# Shaping a minibinder against NEDD8

Our target was the ubiquitin-like protein NEDD8.

Target sequence: MLIKVKTLTGKEIELDIESGDKVERIKEKVEEKEGIPPAQQRLIFAGKQMNEDKTAADYKVVGGSVLHLVLALRGGC

Starting binder: SMLRKELLNSIKKIKLPDQLRLAVEIVAEDLGHDPKKYRHPDYKKFVKDPEALYNLLKSKFGRDMEYVLKIFEVFAQ

Folding the sequences together gives this model.
Amino acid sequence: MLIKVKTLTGKEIELDIESGDKVERIKEKVEEKEGIPPAQQRLIFAGKQMNEDKTAADYKVVGGSVLHLVLALRGGC
Amino acid sequence: SMLRKELLNSIKKIKLPDQLRLAVEIVAEDLGHDPKKYRHPDYKKFVKDPEALYNLLKSKFGRDMEYVLKIFEVFAQ
């Protein structure tokens, strides 16, 4: 199923995922497209931060869903 | 004041204490504050008094209120 990942700058990334994919796998697909390490990614859907150990289905993500990507600023040094 | 109005509107839309807390913790962590210090406030009171939360955010993060708004807008969808 096709979903969108939207950044705070307004950039939209389209991903093809399965409902059984873990959030960790979704972050890996974001890394493949954007080069952002999964450890620096926060994915938010329906006002909830998604846990890496849960699946897209656990958060009821469907085709056409928009996930929000917020970057962790931990690497400031 | 446009920023104040937009942030207050976002707080009002969120309405959920746990989501307000998560948004504040993300902002705190990203701006170099200790997020644990923002877990203790009673966010149920902030649902009833959005201006109190706005004043807290301005007091703690005042130079970065555009970033605060961006995070809260993600949760207010």

All the structures and effects described here came from computation, and none was measured in an experiment.

## 1. Asp30Phe and Lys70Ile

The starting binder, our first reference, had no reliably modelled position on NEDD8, so we could not say what its residues touched. The first candidate made two charged binder residues hydrophobic: Asp30Phe in helix 2 and Lys70Ile in helix 5. The pair was predicted to impair binding. Its placement remained uncertain, and neither swap could be blamed alone.

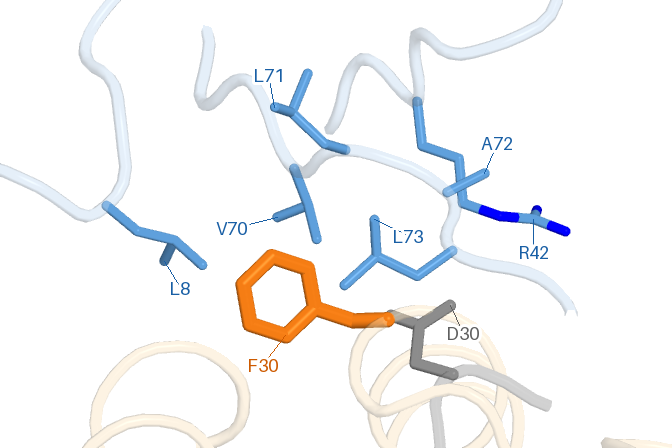
Asp30Phe, with the old side chain in gray, the new one in orange, and target residues including Arg42, Val70 and Leu73 in blue. Only one of the repeated predictions is pictured each time, with dashes for its possible hydrogen bonds; the text counts only contacts that most of the models share.

## 2. Lys70Arg

Next, Lys70Arg kept the binder's positive charge in helix 5 but spread it over a broader group. Predicted binding was about the same, and the reference stayed. The model did place Arg70 against target Leu8, though that contact brought no clear advantage.

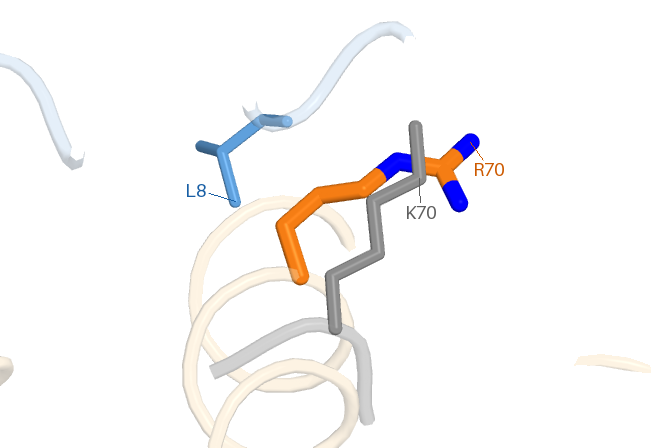
Lys70Arg beside target Leu8.

## 3. Glu29Asp, Asp30Lys, Lys70Met and Phe75Asn

In binder helix 2, Glu29Asp shortened an acid and Asp30Lys reversed a charge. In helix 5, Lys70Met removed a charge and Phe75Asn replaced a ring with a small amide. Together they were predicted to impair binding, and no dependable structure emerged to tell us why.

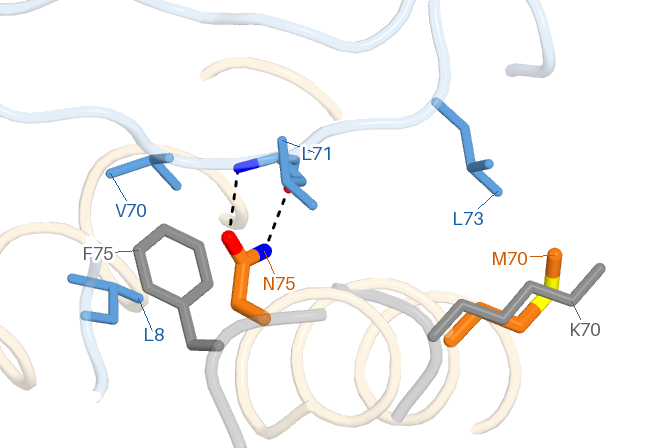
Phe75Asn and Lys70Met near target Leu8, Val70, Leu71 and Leu73, with the old binder overlaid on the new pose.

## 4. Phe75Trp

What about a larger ring in binder helix 5? Phe75Trp impaired predicted binding. The bulkier indole may have been harder to accommodate, but there were no trustworthy contacts to check that against.

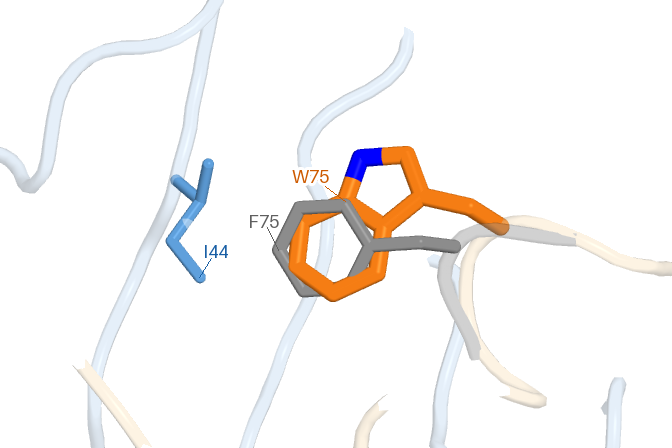
Phe75Trp near target Ile44, with the old binder overlaid on the new pose.

## 5. Tyr67Met

On the same helix, Tyr67Met traded a ring and its hydroxyl for a flexible, sulfur-containing chain. The prediction was weaker binding. This candidate found no settled position either, leaving the cause open.

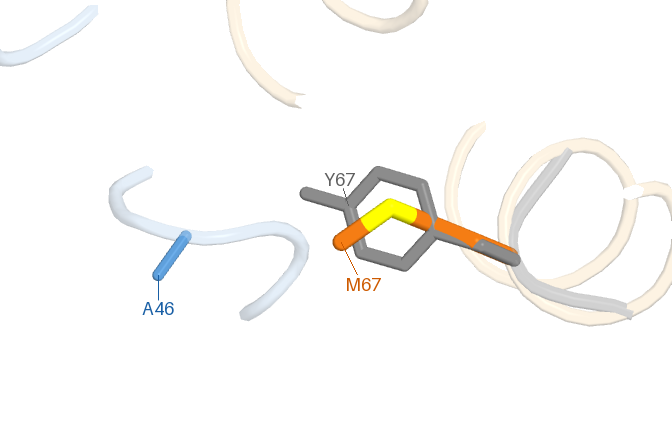
Tyr67Met near target Ala46, with the old binder overlaid on the new pose.

## 6. Lys70Glu

Back at binder position 70, Lys70Glu turned a positive charge negative. The reversal was predicted to impair binding. Since arginine had been tolerated, charge perhaps mattered, although the uncertain structure identified no partner for it.

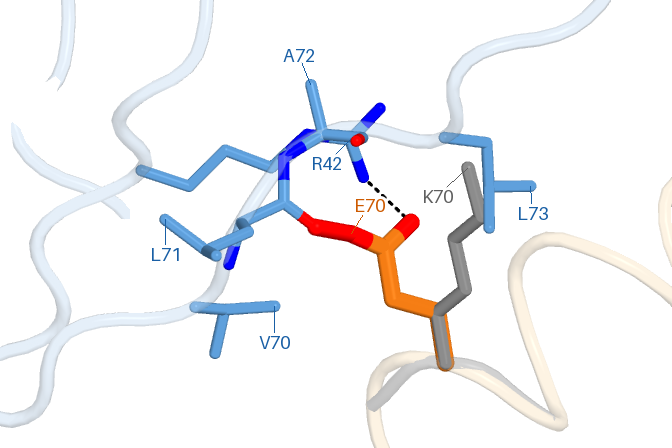
Lys70Glu near target Arg42 and Val70 through Leu73, with the old binder overlaid on the new pose.

## 7. Lys70Leu

Lys70Leu put a branched, uncharged side chain at the same spot. Computed binding weakened, and the placement stayed unresolved. That fitted a preference for a long, positive side chain without establishing one.

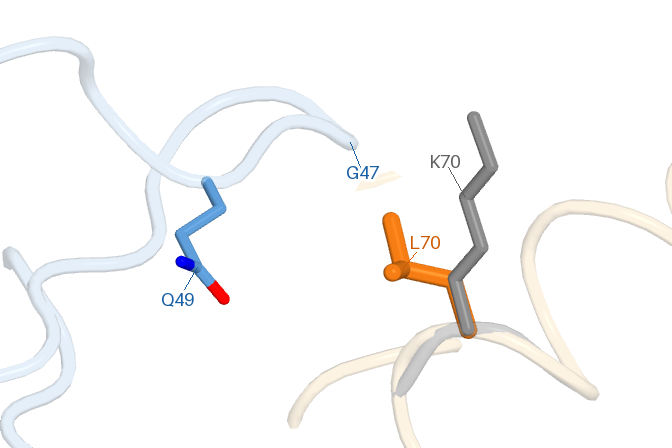
Lys70Leu near target Gly47 and Gln49, with the old binder overlaid on the new pose.

## 8. Asp30Gly

Still on the starting binder, Asp30Gly removed a helix 2 side chain altogether. This was predicted to improve binding, and the candidate became the reference. The binder now had a credible position, with Gly30 just brushing Leu73 in the target's tail. Glycine usually costs a helix some stability, so the likely benefit was that losing the aspartate's bulk or charge let the tail come closer.

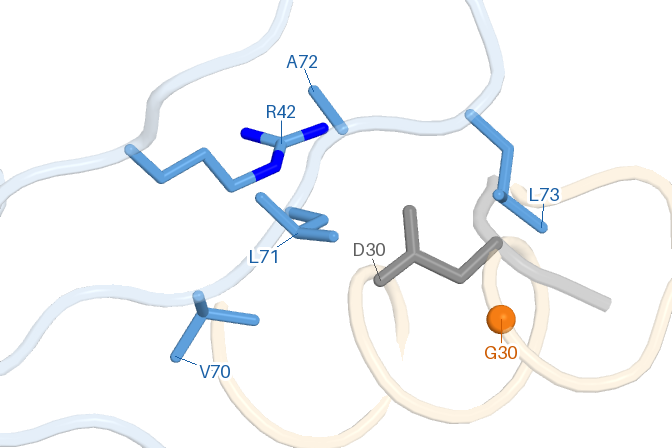
Asp30Gly with target Arg42 and Val70 through Leu73.

## 9. Gln19Leu, Ile26Trp, Glu29Val and Ile71Met

This candidate combined Gln19Leu, Ile26Trp and Glu29Val in helix 2 with Ile71Met in helix 5. In the reference, binder Gln19 hydrogen-bonded to the backbone of target Gly47. Binder Ile26 leaned on target Arg42, with which binder Glu29 formed a salt bridge, and binder Ile71 touched target Leu8 and Val70.

The set was predicted to impair binding severely, and the binder could no longer be placed reliably. Leucine and valine could not supply those polar bonds, and tryptophan may have crowded the interface, but the effects could not be separated.

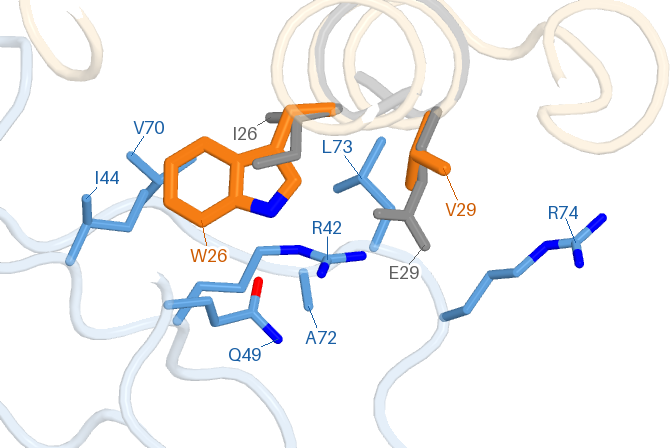
Ile26Trp and Glu29Val overlaid on the earlier pose, with target residues including Arg42, Ile44 and Gln49.

## 10. Ile26Val and Glu29Asp

Ile26Val and Glu29Asp each trimmed one carbon from a binder residue that met target Arg42, the first through packing and the second through a salt bridge. Predicted binding improved, and both swaps entered the reference.

Binder Val26 now rested on target Ile44, while binder Asp29 kept the salt bridge and also packed against that arginine. Binder Ile71 lost touch with target Leu8. The shorter pair plausibly seated helix 2 better while preserving its chemistry, though neither swap was tested alone.

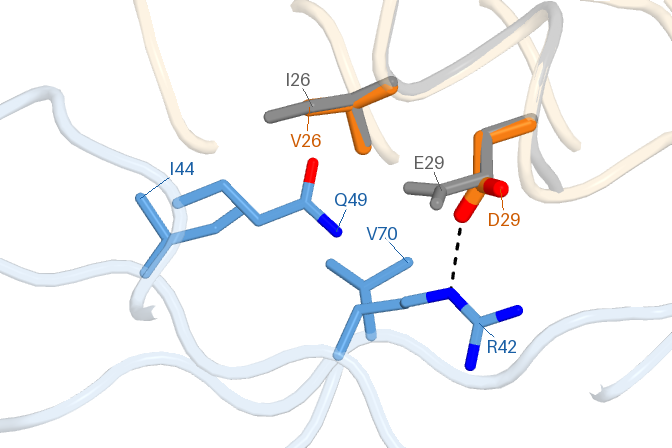
Glu29Asp and Ile26Val with target Arg42, Ile44, Gln49 and Val70, the old binder overlaid on the new pose.

## 11. Gln19His, Leu31Gln, Gly32Gln and Ile71Trp

Gln19His changed the binder's hydrogen-bond partner for target Gly47, and Leu31Gln made its contact with target Leu73 polar. Gly32Gln added a side chain where a loop grazed target Arg74, and Ile71Trp enlarged the residue against target Val70. The computed result was a large loss of binding, with no dependable placement. Lost hydrophobic packing or added bulk could have contributed.

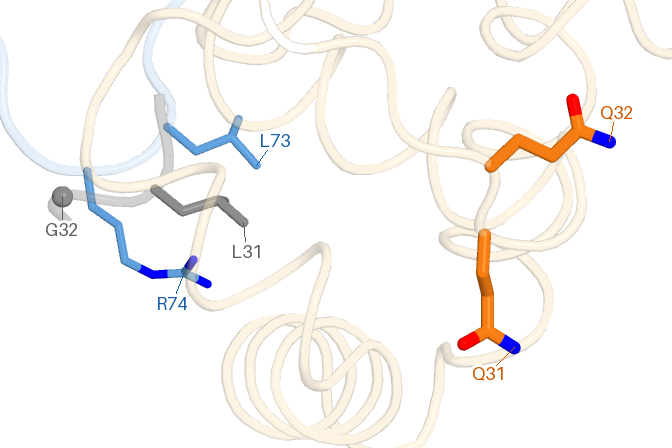
Leu31Gln and Gly32Gln overlaid on the earlier pose, beside target Leu73 and Arg74.

## 12. Lys70Arg

Lys70Arg returned, now in a reference whose lysine lay against target Leu8. This time it was predicted to impair binding. The arginine touched the same leucine, so the contacts did not explain the difference.

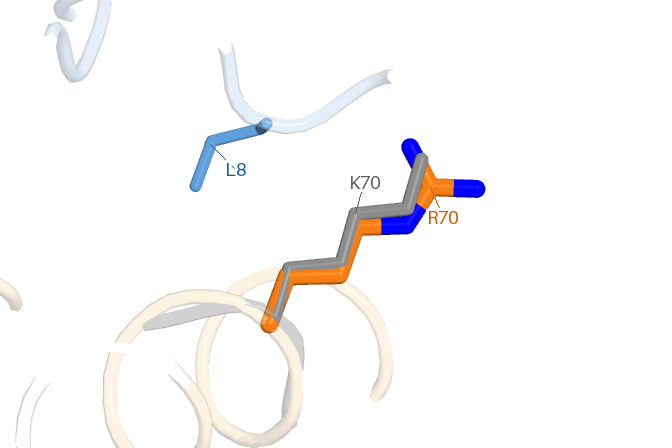
Lys70Arg and target Leu8.

## 13. Gly30Ser

Gly30Ser added a small side chain where the binder's backbone now hydrogen-bonded to the backbone of target Leu73 and Arg74. Modelled binding weakened. Those bonds survived, and binder Val26 even gained a contact with target Gln49. One possible reading was that so close an approach made even serine awkward, in keeping with glycine's earlier advantage over aspartate.

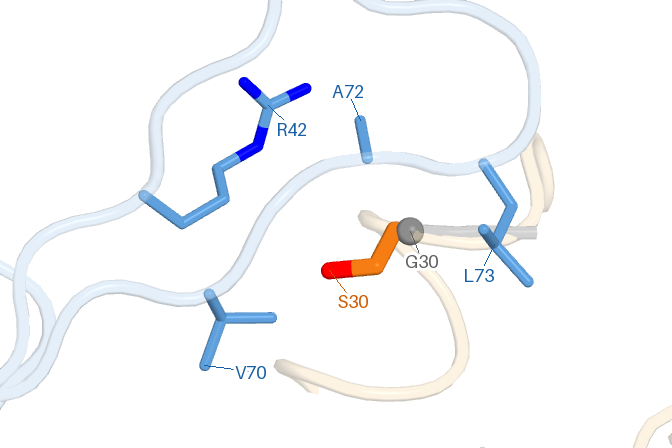
Gly30Ser with target Arg42, Val70, Ala72 and Leu73.

## 14. Lys60Arg and Val74Ile

Lys60Arg changed a helix 4 residue with no lasting target contact, while Val74Ile enlarged a helix 5 residue resting on target His68. The two were predicted to impair binding.

Binder Ile74 reached target Ile44 as well as His68, but the whole binder shifted. Its Val26 moved from target Ile44 to Arg42, its Asp29 gained target Ala72, and its Tyr67 gained target Leu8. Meanwhile, its Gly30 lost both backbone hydrogen bonds to the tail, which probably outweighed the extra packing.

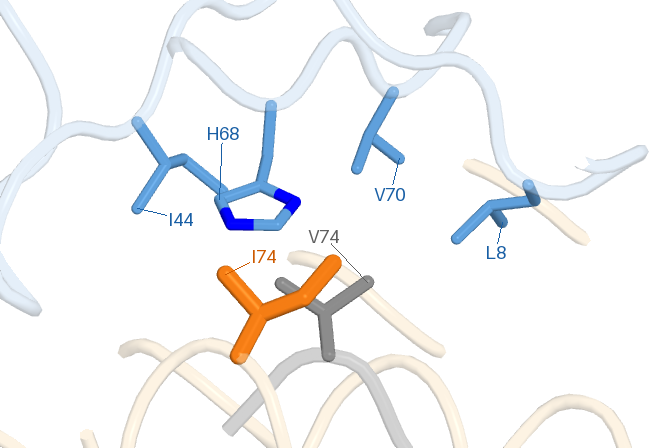
Val74Ile with target Leu8, Ile44, His68 and Val70.

## 15. Leu16Lys, Asp18Glu, Asp29Glu and Gly30Glu

Leu16Lys, in a loop, and Asp18Glu, in helix 2, altered binder residues without a regular target partner. Asp29Glu lengthened the acid paired with target Arg42, and Gly30Glu added an acid where the backbone held the target's tail. Predicted binding fell sharply, and the placement became unreliable. Crowding at binder position 30 was a reasonable suspect, though four swaps left the blame uncertain.

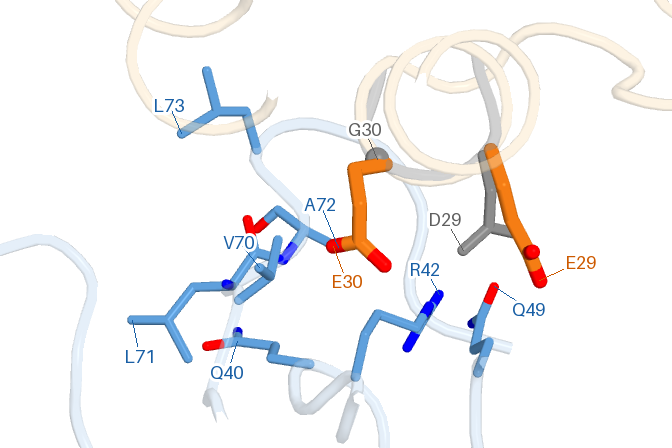
Gly30Glu and Asp29Glu overlaid on the earlier pose, with target residues including Arg42, Ala72 and Leu73.

## 16. Asp29Tyr and Arg63Gln

Asp29Tyr replaced the binder's salt-bridge partner for target Arg42 with a neutral ring, and Arg63Gln changed a loop residue lacking steady target contact. This candidate was predicted to impair binding greatly. It had no convincing position on NEDD8, perhaps because the charge pair was gone, although the tyrosine was never tried alone.

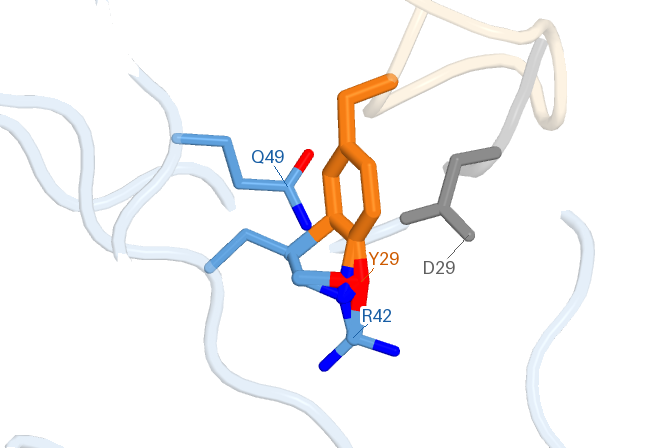
Asp29Tyr with target Arg42 and Gln49.

## 17. Asp34Asn, Lys60Arg, Lys70Arg and Val74Ile

Asp34Asn, in a loop, and Lys60Arg, in helix 4, involved no persistent target contacts. They came with Lys70Arg and Val74Ile, at binder positions touching target Leu8 and His68 respectively. The combination was predicted to improve binding, and all four were carried into the reference.

Binder Arg70 stayed on target Leu8, binder Ile74 spanned target Ile44 and His68, and binder Tyr67 gained target Leu8 and Val70. This time the backbone bonds to the tail survived, so the extra packing may have come without the earlier cost. Three of these swaps had hurt predicted binding in smaller sets, but we could not tell whether Asp34Asn or the combination made the difference.

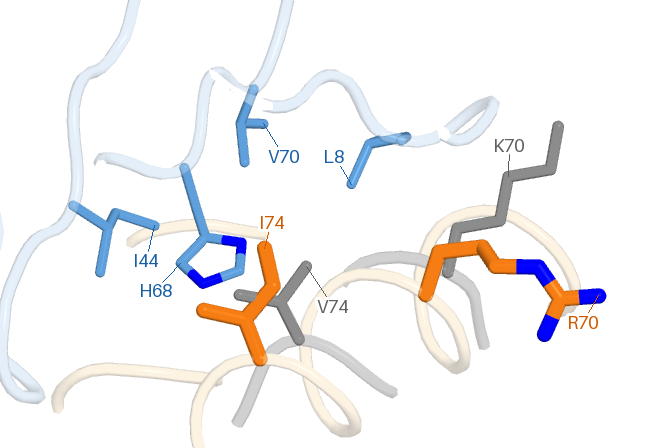
Val74Ile and Lys70Arg with target Leu8, Ile44, His68 and Val70.

## 18. Lys44Glu

Lys44Glu reversed a charge in binder helix 3, where the lysine had no consistent contact with NEDD8. Predicted binding was essentially unchanged, and the swap was not kept. Glutamate found no partner either, which probably explained the indifference.

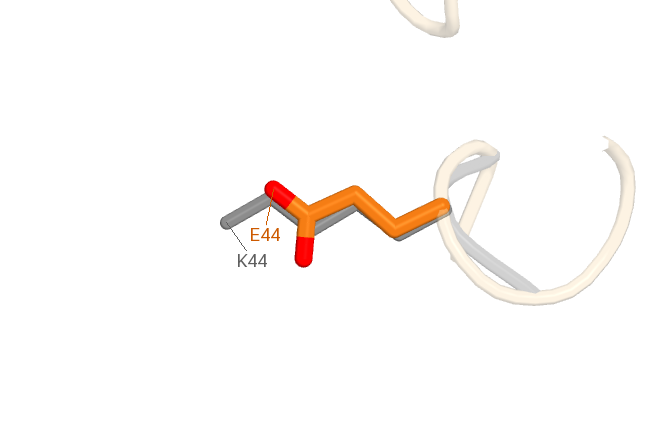
Lys44Glu, with no target residue near enough to draw.

## 19. Gln77Leu

At the binder's C-terminus, Gln77Leu replaced an amide that hydrogen-bonded to target His68. This single swap was predicted to impair binding severely. Leucine still touched the histidine, but the hydrogen bond was gone. Farther away, binder Gln19 lost its bond to target Gly47, and binder Val26 left target Ile44. The terminal glutamine therefore seemed to help align the wider interface.

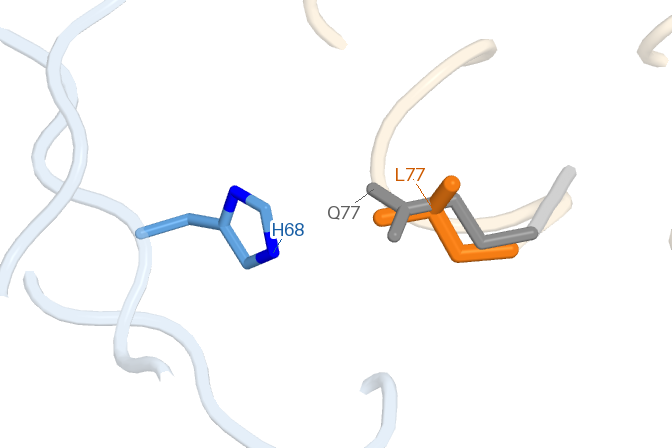
Gln77Leu beside target His68.

## The resulting design and what NEDD8 favored

Candidate 17 was the best overall, carrying Ile26Val, Glu29Asp, Asp30Gly, Asp34Asn, Lys60Arg, Lys70Arg and Val74Ile. It was predicted to bind far better than the start, with moderate confidence in the modelled interface.

Final binder: SMLRKELLNSIKKIKLPDQLRLAVEVVADGLGHNPKKYRHPDYKKFVKDPEALYNLLKSRFGRDMEYVLRIFEIFAQ

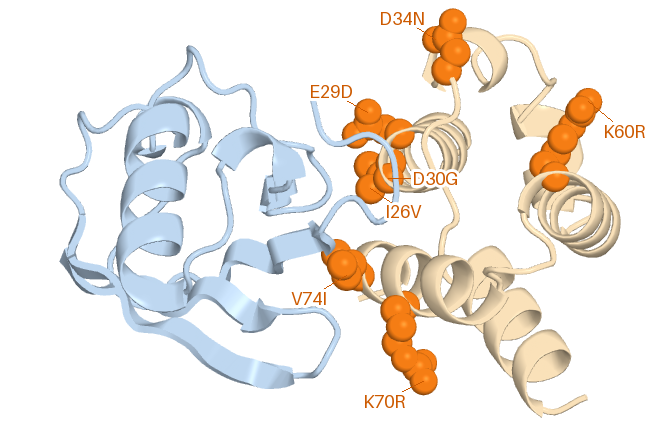
The whole final complex, with the target pale blue, the binder pale orange and side chains that differ from the start as orange spheres.

Along binder helix 2, the predictions favored compact residues: Val26 on target Ile44, Asp29 paired with target Arg42, and Gly30 bonding through its backbone to target Leu73 and Arg74. Those two tail residues were also held by the binder's hydrophobic Leu31 and acidic Asp64, respectively.

Along helix 5, they favored broad nonpolar packing. Binder Tyr67 covered target Leu8, Val70 and Leu73 and hydrogen-bonded to the backbone of target Leu71. The binder's long Arg70 met target Leu8, its Ile71 met target Val70, its Ile74 met target Ile44 and His68, and its Phe75 met target Ile44 and Gly47. The swaps at 70 and 74 were favored only as part of a larger set.

Two binder amides completed the interface, Gln19 bonding to the backbone of target Gly47 and Gln77 to target His68. The predictions argued against a side chain at binder position 30, against leucine at 77 and, less directly, against losing the acid at 29. They favored added packing when these polar anchors stayed in place.